# Reshaping a minibinder against a DUF7718 domain

The target is a DUF7718 domain-containing protein from Haloferacales.

Target sequence: MSAPSLPTGYDVSKHVPAGRRDCLLTVGFDQHQQQIPRFLVQLHYRVAADPIEWTAIARMDHNETSALGHDVYYKGLHVDVARRSQPTVHLQLAHAPLPISRGAVIRGCANYLKREAEYFVDVFEEHRSPGRPPPWSDGGEPTPMFIRSRRVEEKT

Starting binder sequence: MKRKEIKAFIKVLKELVKYASEEDKKILKEILGKADEPMLEYLMLLLEEFKDDVKLYKEQLGEDPKDYIQWFIIVTINELKEALNEKVEKL

Computed backbone of the complex, before any changes:
């Protein structure tokens, strides 16, 4: 019944399943004229069960609205990865220009954290070195770009 | 991917729509009216994931999945509208 706290300061904040019972995503995003100019997606891991305790172990964000914000279309995609007893590391996933549309990037981030939750848990528990993160391009989920590529190829 | 797939697709859409705002319902109708076959196939894949996620949400949080369904609707609309804008620009 307990869940991680939702992010504050966004127009919309939600809990989203992460494909594992010991993990959960939180998402926060601003919505402006059906665009999402700012978002935060976090993977939470249940580090204790009695009492239940959650900690964020991976984070991806995007911000077009502040000069200090991470605009993924300028700076590329990266993920902030927590470790139980060591500082957070910042890992590059993709360079600009991104292979994913602006309308799809938030779902892409959520799907990536969901797909790779085992990697992030293993890194947090220090069972695995952060090293090279799992590739973004194998997000495992269909995206509008993949569907449009198949459509063009099928017309040959 | 014929009548049976379409019938299942409509059934899931009916459940999704009851959580949508009137504005989002209007936008979804516009998207479905303009969607080509690859876009409909993609939406069908998203709806299969949606069903699994709703089940897991209920199991994990023990509550009505309204908030998760609203997330799914918002993000799907943003994604599909951008895909339609690319289609219009090719004309």
């Amino acid at each position: 019944m307990s869940a991680p706290s939702l992010p504050t300061g966004y127009d919309v904040s939600k809990h989203v399943p992460a494909g594992r019972r010991d993990c959960l995503l939180t998402v926060g995003f601003d919505q402006h004229q059906q665009q999402i100019p700012r978002f935060l997606v976090q993977l939470h891991y249940r580090v204790a069960a009695d009492p239940i305790e959650w900690t964020a172990i991976a984070r991806m964000d995007h911000n077009e609205t502040s000069a200090l914000g991470h605009d993924v279309y300028y700076k590329g995609l990266h993920v902030d990865v927590a470790r139980r007893s060591q500082p957070t590391v910042h890992l590059q996933l993709a360079h600009a220009p991104l292979p994913i549309s602006r309308g799809a990037v938030i779902r892409g981030c959520a799907n990536y954290l969901k797909r790779e939750a085992e990697y992030f848990v293993d890194v947090f528990e220090e069972h695995r070195s952060p090293g090279r993160p799992p590739p973004w391009s194998d997000g495992g989920e269909p995206t509008p770009m993949f569907i449009r590529s198949r459509r063009v190829e099928e017309k040959t | 991917m014929k009548r049976k797939e379409i019938k299942a697709f409509i059934k899931v859409l009916k459940e999704l729509v009851k959580y949508a705002s009137e504005e989002d319902k209007k936008i979804l109708k516009e998207i479905l009216g303009k969607a080509d076959e690859p876009m409909l196939e993609y939406l069908m894949l998203l709806l299969e994931e949606f069903k699994d996620d709703v089940k897991l949400y209920k199991e994990q949080l023990g509550e009505d999945p309204k908030d998760y369904i609203q997330w799914f609707i918002i993000v799907t609309i943003n994604e599909l509208k951008e895909a339609l804008n690319e289609k219009v620009e090719k004309l």

All structures and outcomes here come from computation, and none reflects a measured affinity.

## The middle of helix 4

Problem: What does W71Y, in the binder's fourth helix, do to the starting design?

Solution: It gives a predicted gain and is carried forward. Trp71 lies against the target's Lys14, Val16, Val27, Phe29, Ile106 and Ala110, while Tyr71 keeps only the first three. Binder Lys81 also stops packing against target Gln34. The smaller ring may fit this largely hydrophobic patch more comfortably, though the contacts alone do not explain the gain.

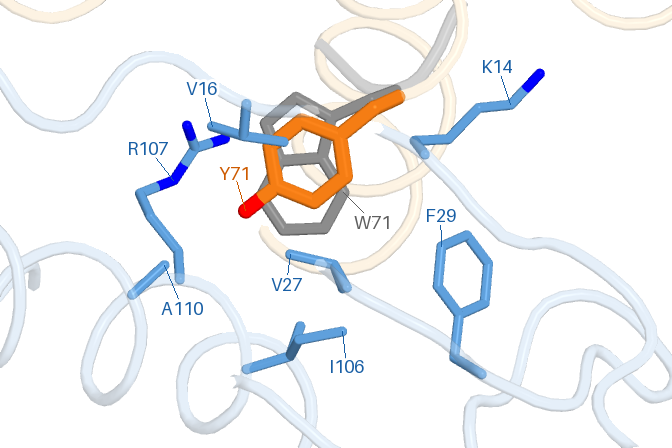
W71Y near target Lys14, Val16, Val27 and Phe29, with the old side chain in gray, the new one in orange and target residues in blue. The close-ups each come from a single predicted structure, whose polar contacts are dashed; the text goes by what most predictions agree on, which may be fewer bonds.

## The edges of helices 2 and 3

Problem: How does L61M, in helix 3, compare with the best design so far?

Solution: Predicted binding is about the same, so Leu61 stays. Leucine rests against target Leu24, and the longer, flexible methionine also reaches Ala3. One small added hydrophobic contact seems to matter little.

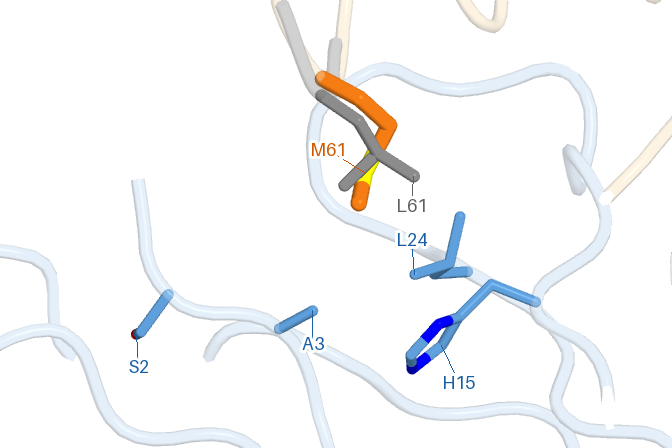
L61M with target Ala3, His15 and Leu24.

Problem: What happens with I27E in helix 2?

Solution: The prediction hardly moves, and the swap is left behind. Both isoleucine and glutamate only graze target Gln34, which may be why a charge is tolerated here.

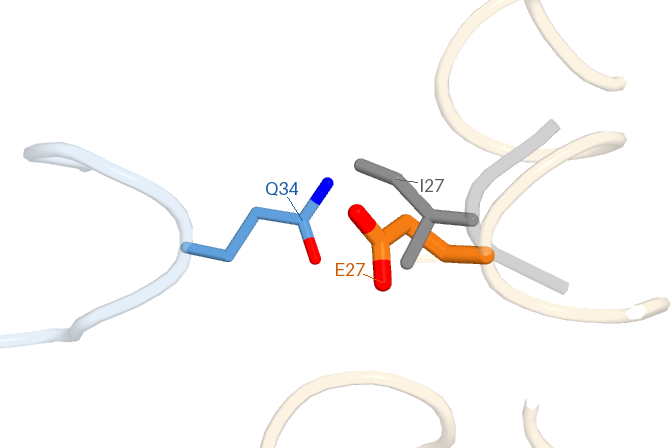
I27E beside target Gln34.

Problem: How does helix 3 take L45A+L61Q?

Solution: There is no clear predicted change, and both leucines stay. Ala45 gives up a faint contact with target Arg151. The polar Gln61 only brushes target Met1, Ala3 and Leu24, where leucine packed against Leu24. Neither leucine appears essential to the interface.

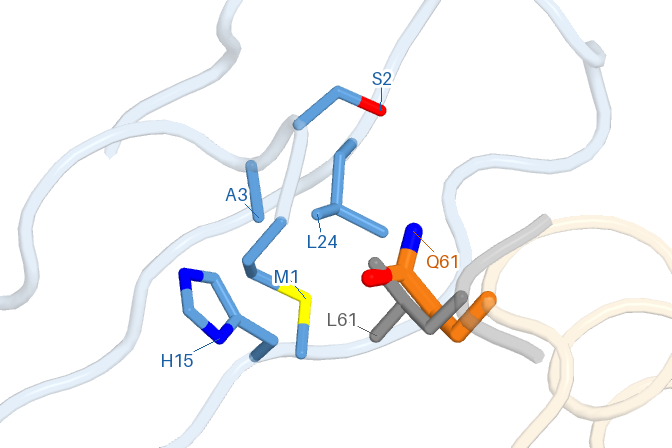
L61Q with target Met1, Ala3 and Leu24.

## Around the target's Lys14 and Asn111

Problem: What comes of I27T+D67Y, in helices 2 and 4?

Solution: This design is predicted to bind more weakly and is dropped. Thr27 gains a hydrogen bond to target Gln34. Tyr67 still lies against target Lys14, but lacks Asp67's salt bridge to it and its hydrogen bond to the His15 backbone.

Elsewhere, binder Gln60, Leu61 and Val75 gain contacts, while Asp53, Leu56 and Glu59 lose theirs with the target's Pro17–Arg21 loop. Removing the negative charge beside Lys14 is a plausible cause, but the two swaps are not tested separately.

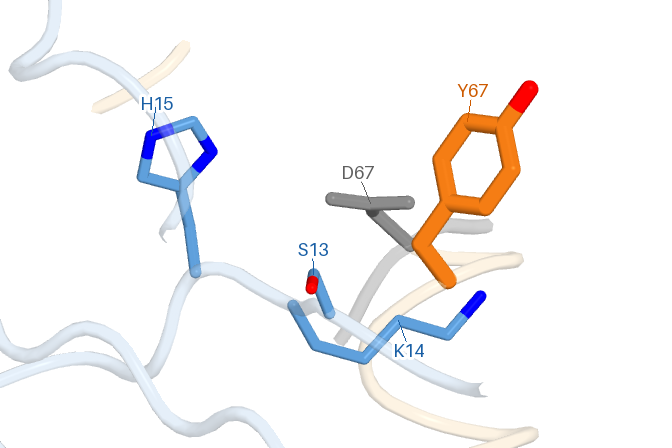
D67Y with target Ser13, Lys14 and His15.

Problem: Does E49D, in helix 3, change anything?

Solution: Predicted binding holds level, and Glu49 stays. Glutamate only skims target Asn111, and aspartate, one carbon shorter, makes no lasting contact. There seems to be little to lose.

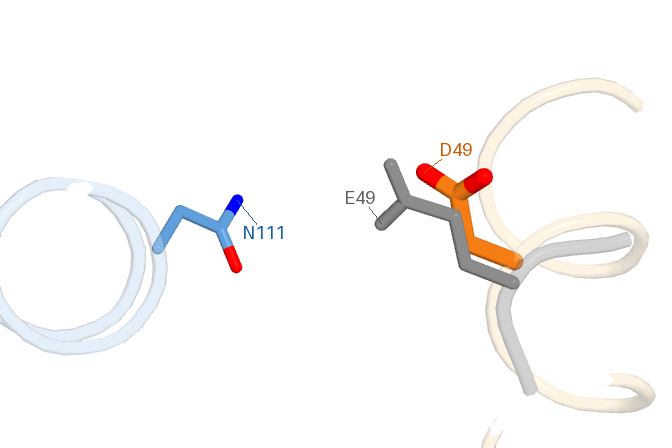
E49D near target Asn111.

## Facing the target's helix and Arg20 loop

Problem: How does V75R+E79G fare in helix 4?

Solution: The result is a large predicted loss, and the design is discarded. Val75 normally sits against target Ile106 and Arg107, while Glu79 packs against Gly103 and Ala104 and forms a salt bridge with Arg107.

The variant has no reliable bound structure, so any explanation is inference. Arg75 would bring bulk and positive charge next to Arg107, while Gly79 would remove that residue's negative partner and could loosen the binder's helix. Either swap, or both, could be responsible.

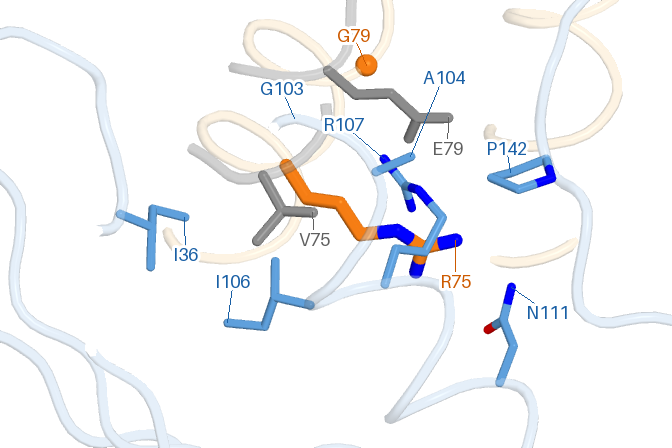
V75R+E79G laid onto the earlier design's pose, with target Gly103, Ala104, Ile106 and Arg107.

Problem: What about P38E+Q60L, both in helix 3?

Solution: This design is predicted to bind far more weakly, and neither swap is kept. Pro38 makes only glancing contact with target Arg148, whereas Gln60 hydrogen-bonds to the backbone of target Arg21 and Cys23. The variant cannot be placed on the target with confidence. Leucine's side chain cannot make those bonds, which makes Q60L a suspect, but replacing proline could also alter the binder's shape.

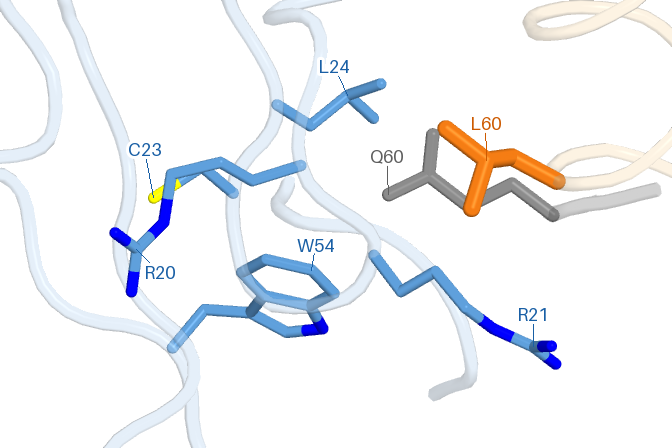
Q60L with target Arg20, Arg21, Cys23 and Leu24.

## Along helix 3

Problem: What does E37W+D53E do in helix 3?

Solution: The pair brings a predicted gain and joins W71Y in the best design so far. Position 37 has no stable target contact as either residue. Glu53, like Asp53, rests on target Pro17 and forms a salt bridge with Lys114.

The differences lie elsewhere. Binder Pro38 now meets target Phe146, Tyr71 reaches Ile106 and Val75 reaches Gly103. Binder Glu59 loses its salt bridge to target Arg21, and Glu79 and Glu82 leave Gly103. The binder may sit slightly differently, but this design alone cannot say which swap matters.

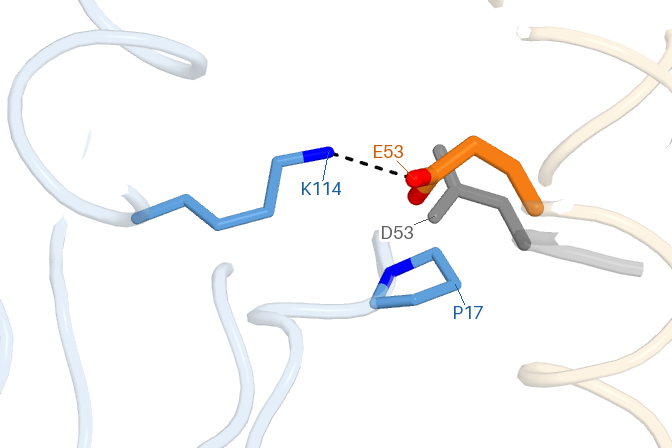
D53E with target Pro17 and Lys114.

Problem: Where does E53S+V75I, spanning helices 3 and 4, land?

Solution: It is predicted to bind about as well, and is not adopted. Ser53 keeps the contact with target Pro17 but loses the Lys114 salt bridge. Ile75, one carbon larger than valine, adds target Phe29 and Arg107 to Gly103 and Ile106. Extra packing may offset the lost bridge, or both changes may be minor.

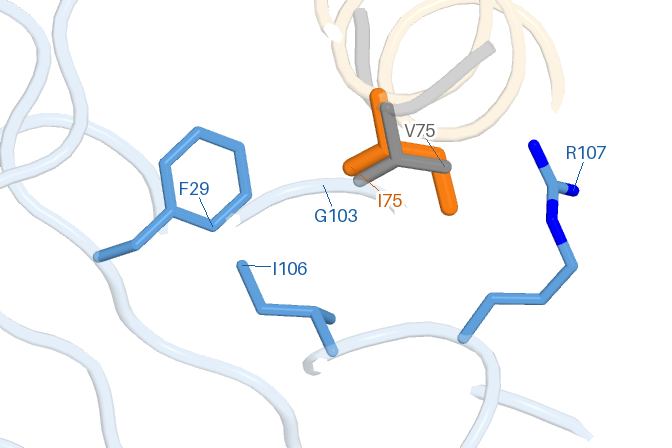
V75I with target Phe29, Gly103, Ile106 and Arg107.

Problem: What happens when E53D restores the original aspartate, with Trp37 still in place?

Solution: A predicted loss follows, so Glu53 stays. Aspartate keeps both the Pro17 contact and the Lys114 salt bridge on the target. However, binder Tyr71 loses target Ile106, Val75 loses Gly103 and Asn78 loses a hydrogen bond to the Gln34 backbone, while Glu79 regains Gly103.

This single swap supports a role for Glu53 in the earlier gain. Perhaps the shorter aspartate holds Lys114 only at some cost to the fit of helix 4, a constraint that serine, making no bridge, would avoid.

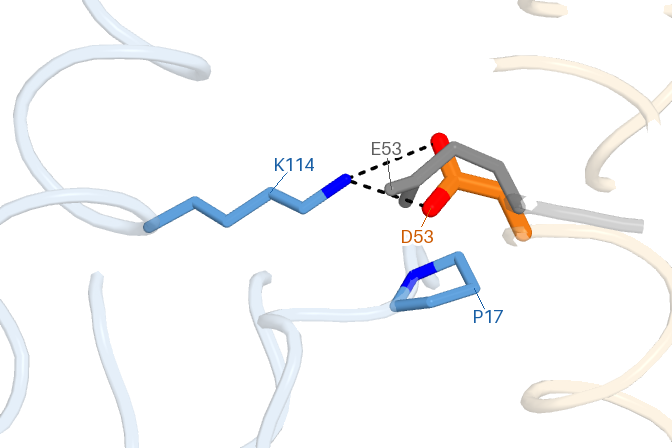
E53D with target Pro17 and Lys114.

Problem: How does E49D behave now that Trp37 and Glu53 are present?

Solution: Again there is no real predicted change, and Glu49 remains. As before, shortening the side chain removes only a faint contact with target Asn111.

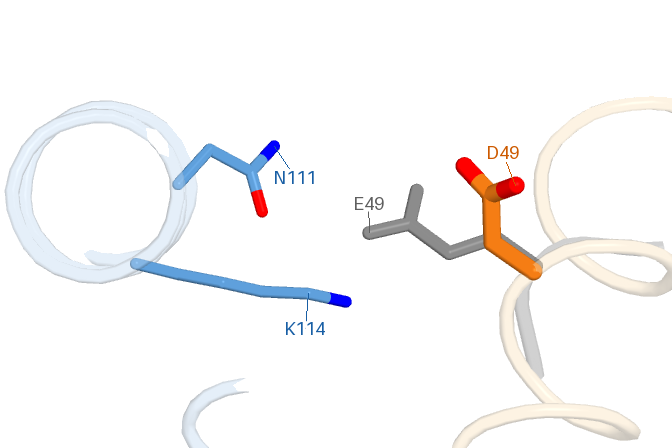
E49D near target Asn111 and Lys114.

Problem: And what does E49T do at the same position?

Solution: The prediction stays flat, so threonine is not kept. It also makes no lasting target contact, and it removes the negative charge. Neither length nor charge seems important among the residues tried here.

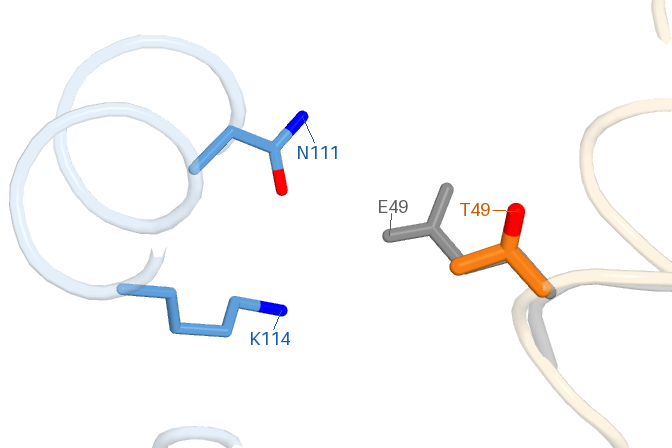
E49T near target Asn111 and Lys114.

## The far end of helix 4

Problem: What is the effect of L80D in helix 4?

Solution: It produces a large predicted loss and is set aside. Leu80 has no stable target contact, yet with aspartate there is no dependable model of the complex. Lost target contacts therefore do not explain it. Leucine may support the binder's own fold, which a charged residue poorly suited to helices could disrupt.

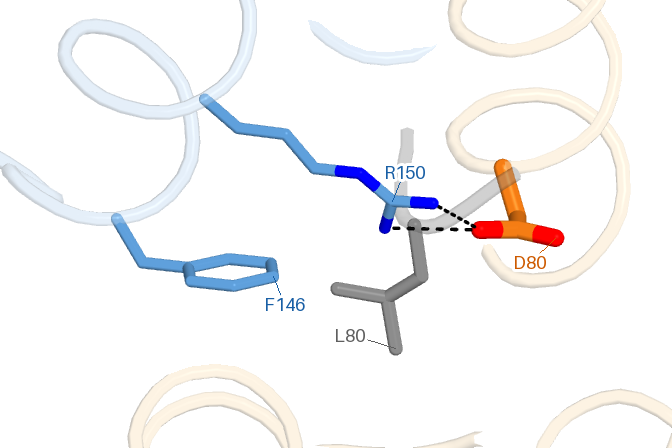
L80D with target Phe146 and Arg150.

Problem: How does E82Q, two residues along, compare?

Solution: Predicted binding is essentially unchanged, and Glu82 stays. Both side chains lie against target Ile100 and Ser101, and binder Ile27 picks up a contact with target Gln34. Their similar shape appears to count for more than charge.

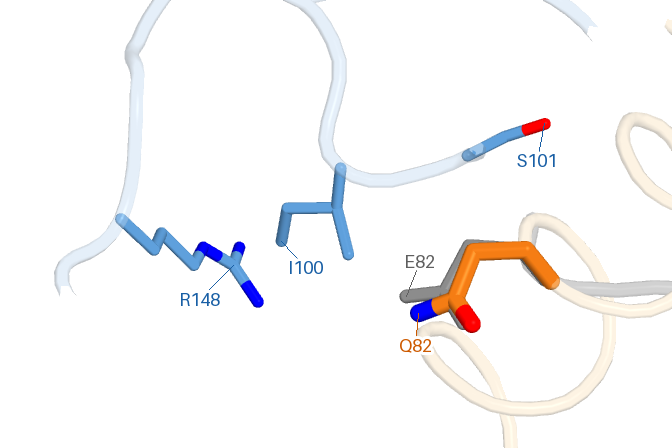
E82Q with target Ile100, Ser101 and Arg148.

## What this target wants

The best design overall carries E37W+D53E+W71Y. It is predicted to bind more tightly than the starting design, with a confidently modelled interface.

Final binder sequence: MKRKEIKAFIKVLKELVKYASEEDKKILKEILGKADWPMLEYLMLLLEEFKDEVKLYKEQLGEDPKDYIQYFIIVTINELKEALNEKVEKL

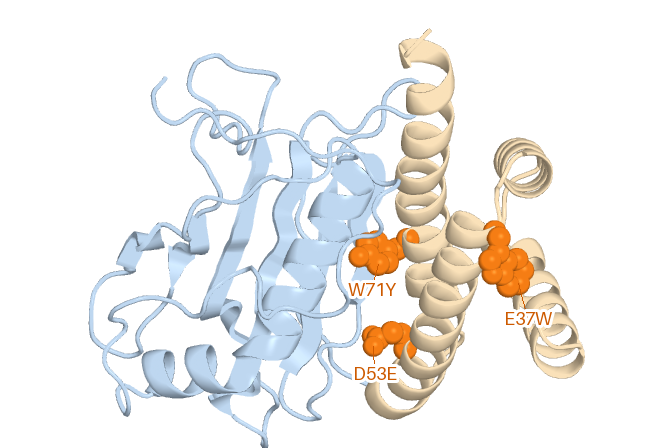
The whole final complex, with the target in pale blue, the binder in pale orange and side chains that differ from the start as orange spheres.

Binder helices 3 and 4 carry the modelled interface. The predictions favor tyrosine over tryptophan at position 71, against target Lys14, Val16, Val27 and Ile106. They also favor glutamate over aspartate at position 53, beside target Pro17 and Lys114. Position 75 seems suited to a compact hydrophobic residue such as valine or isoleucine. The contribution of Trp37 is unresolved.

Evidence from paired swaps suggests keeping three polar anchors: Asp67 for target Lys14, Glu79 for target Arg107, and Gln60 for the target backbone around Arg20–Cys23. Binder positions 27, 45, 49, 61 and 82 tolerate at least some substitutions, with no predicted benefit.

The predictions argue against stripping those anchors, against arginine at position 75 combined with glycine at 79, and against aspartate in place of Leu80, even though that leucine makes no lasting contact with the target.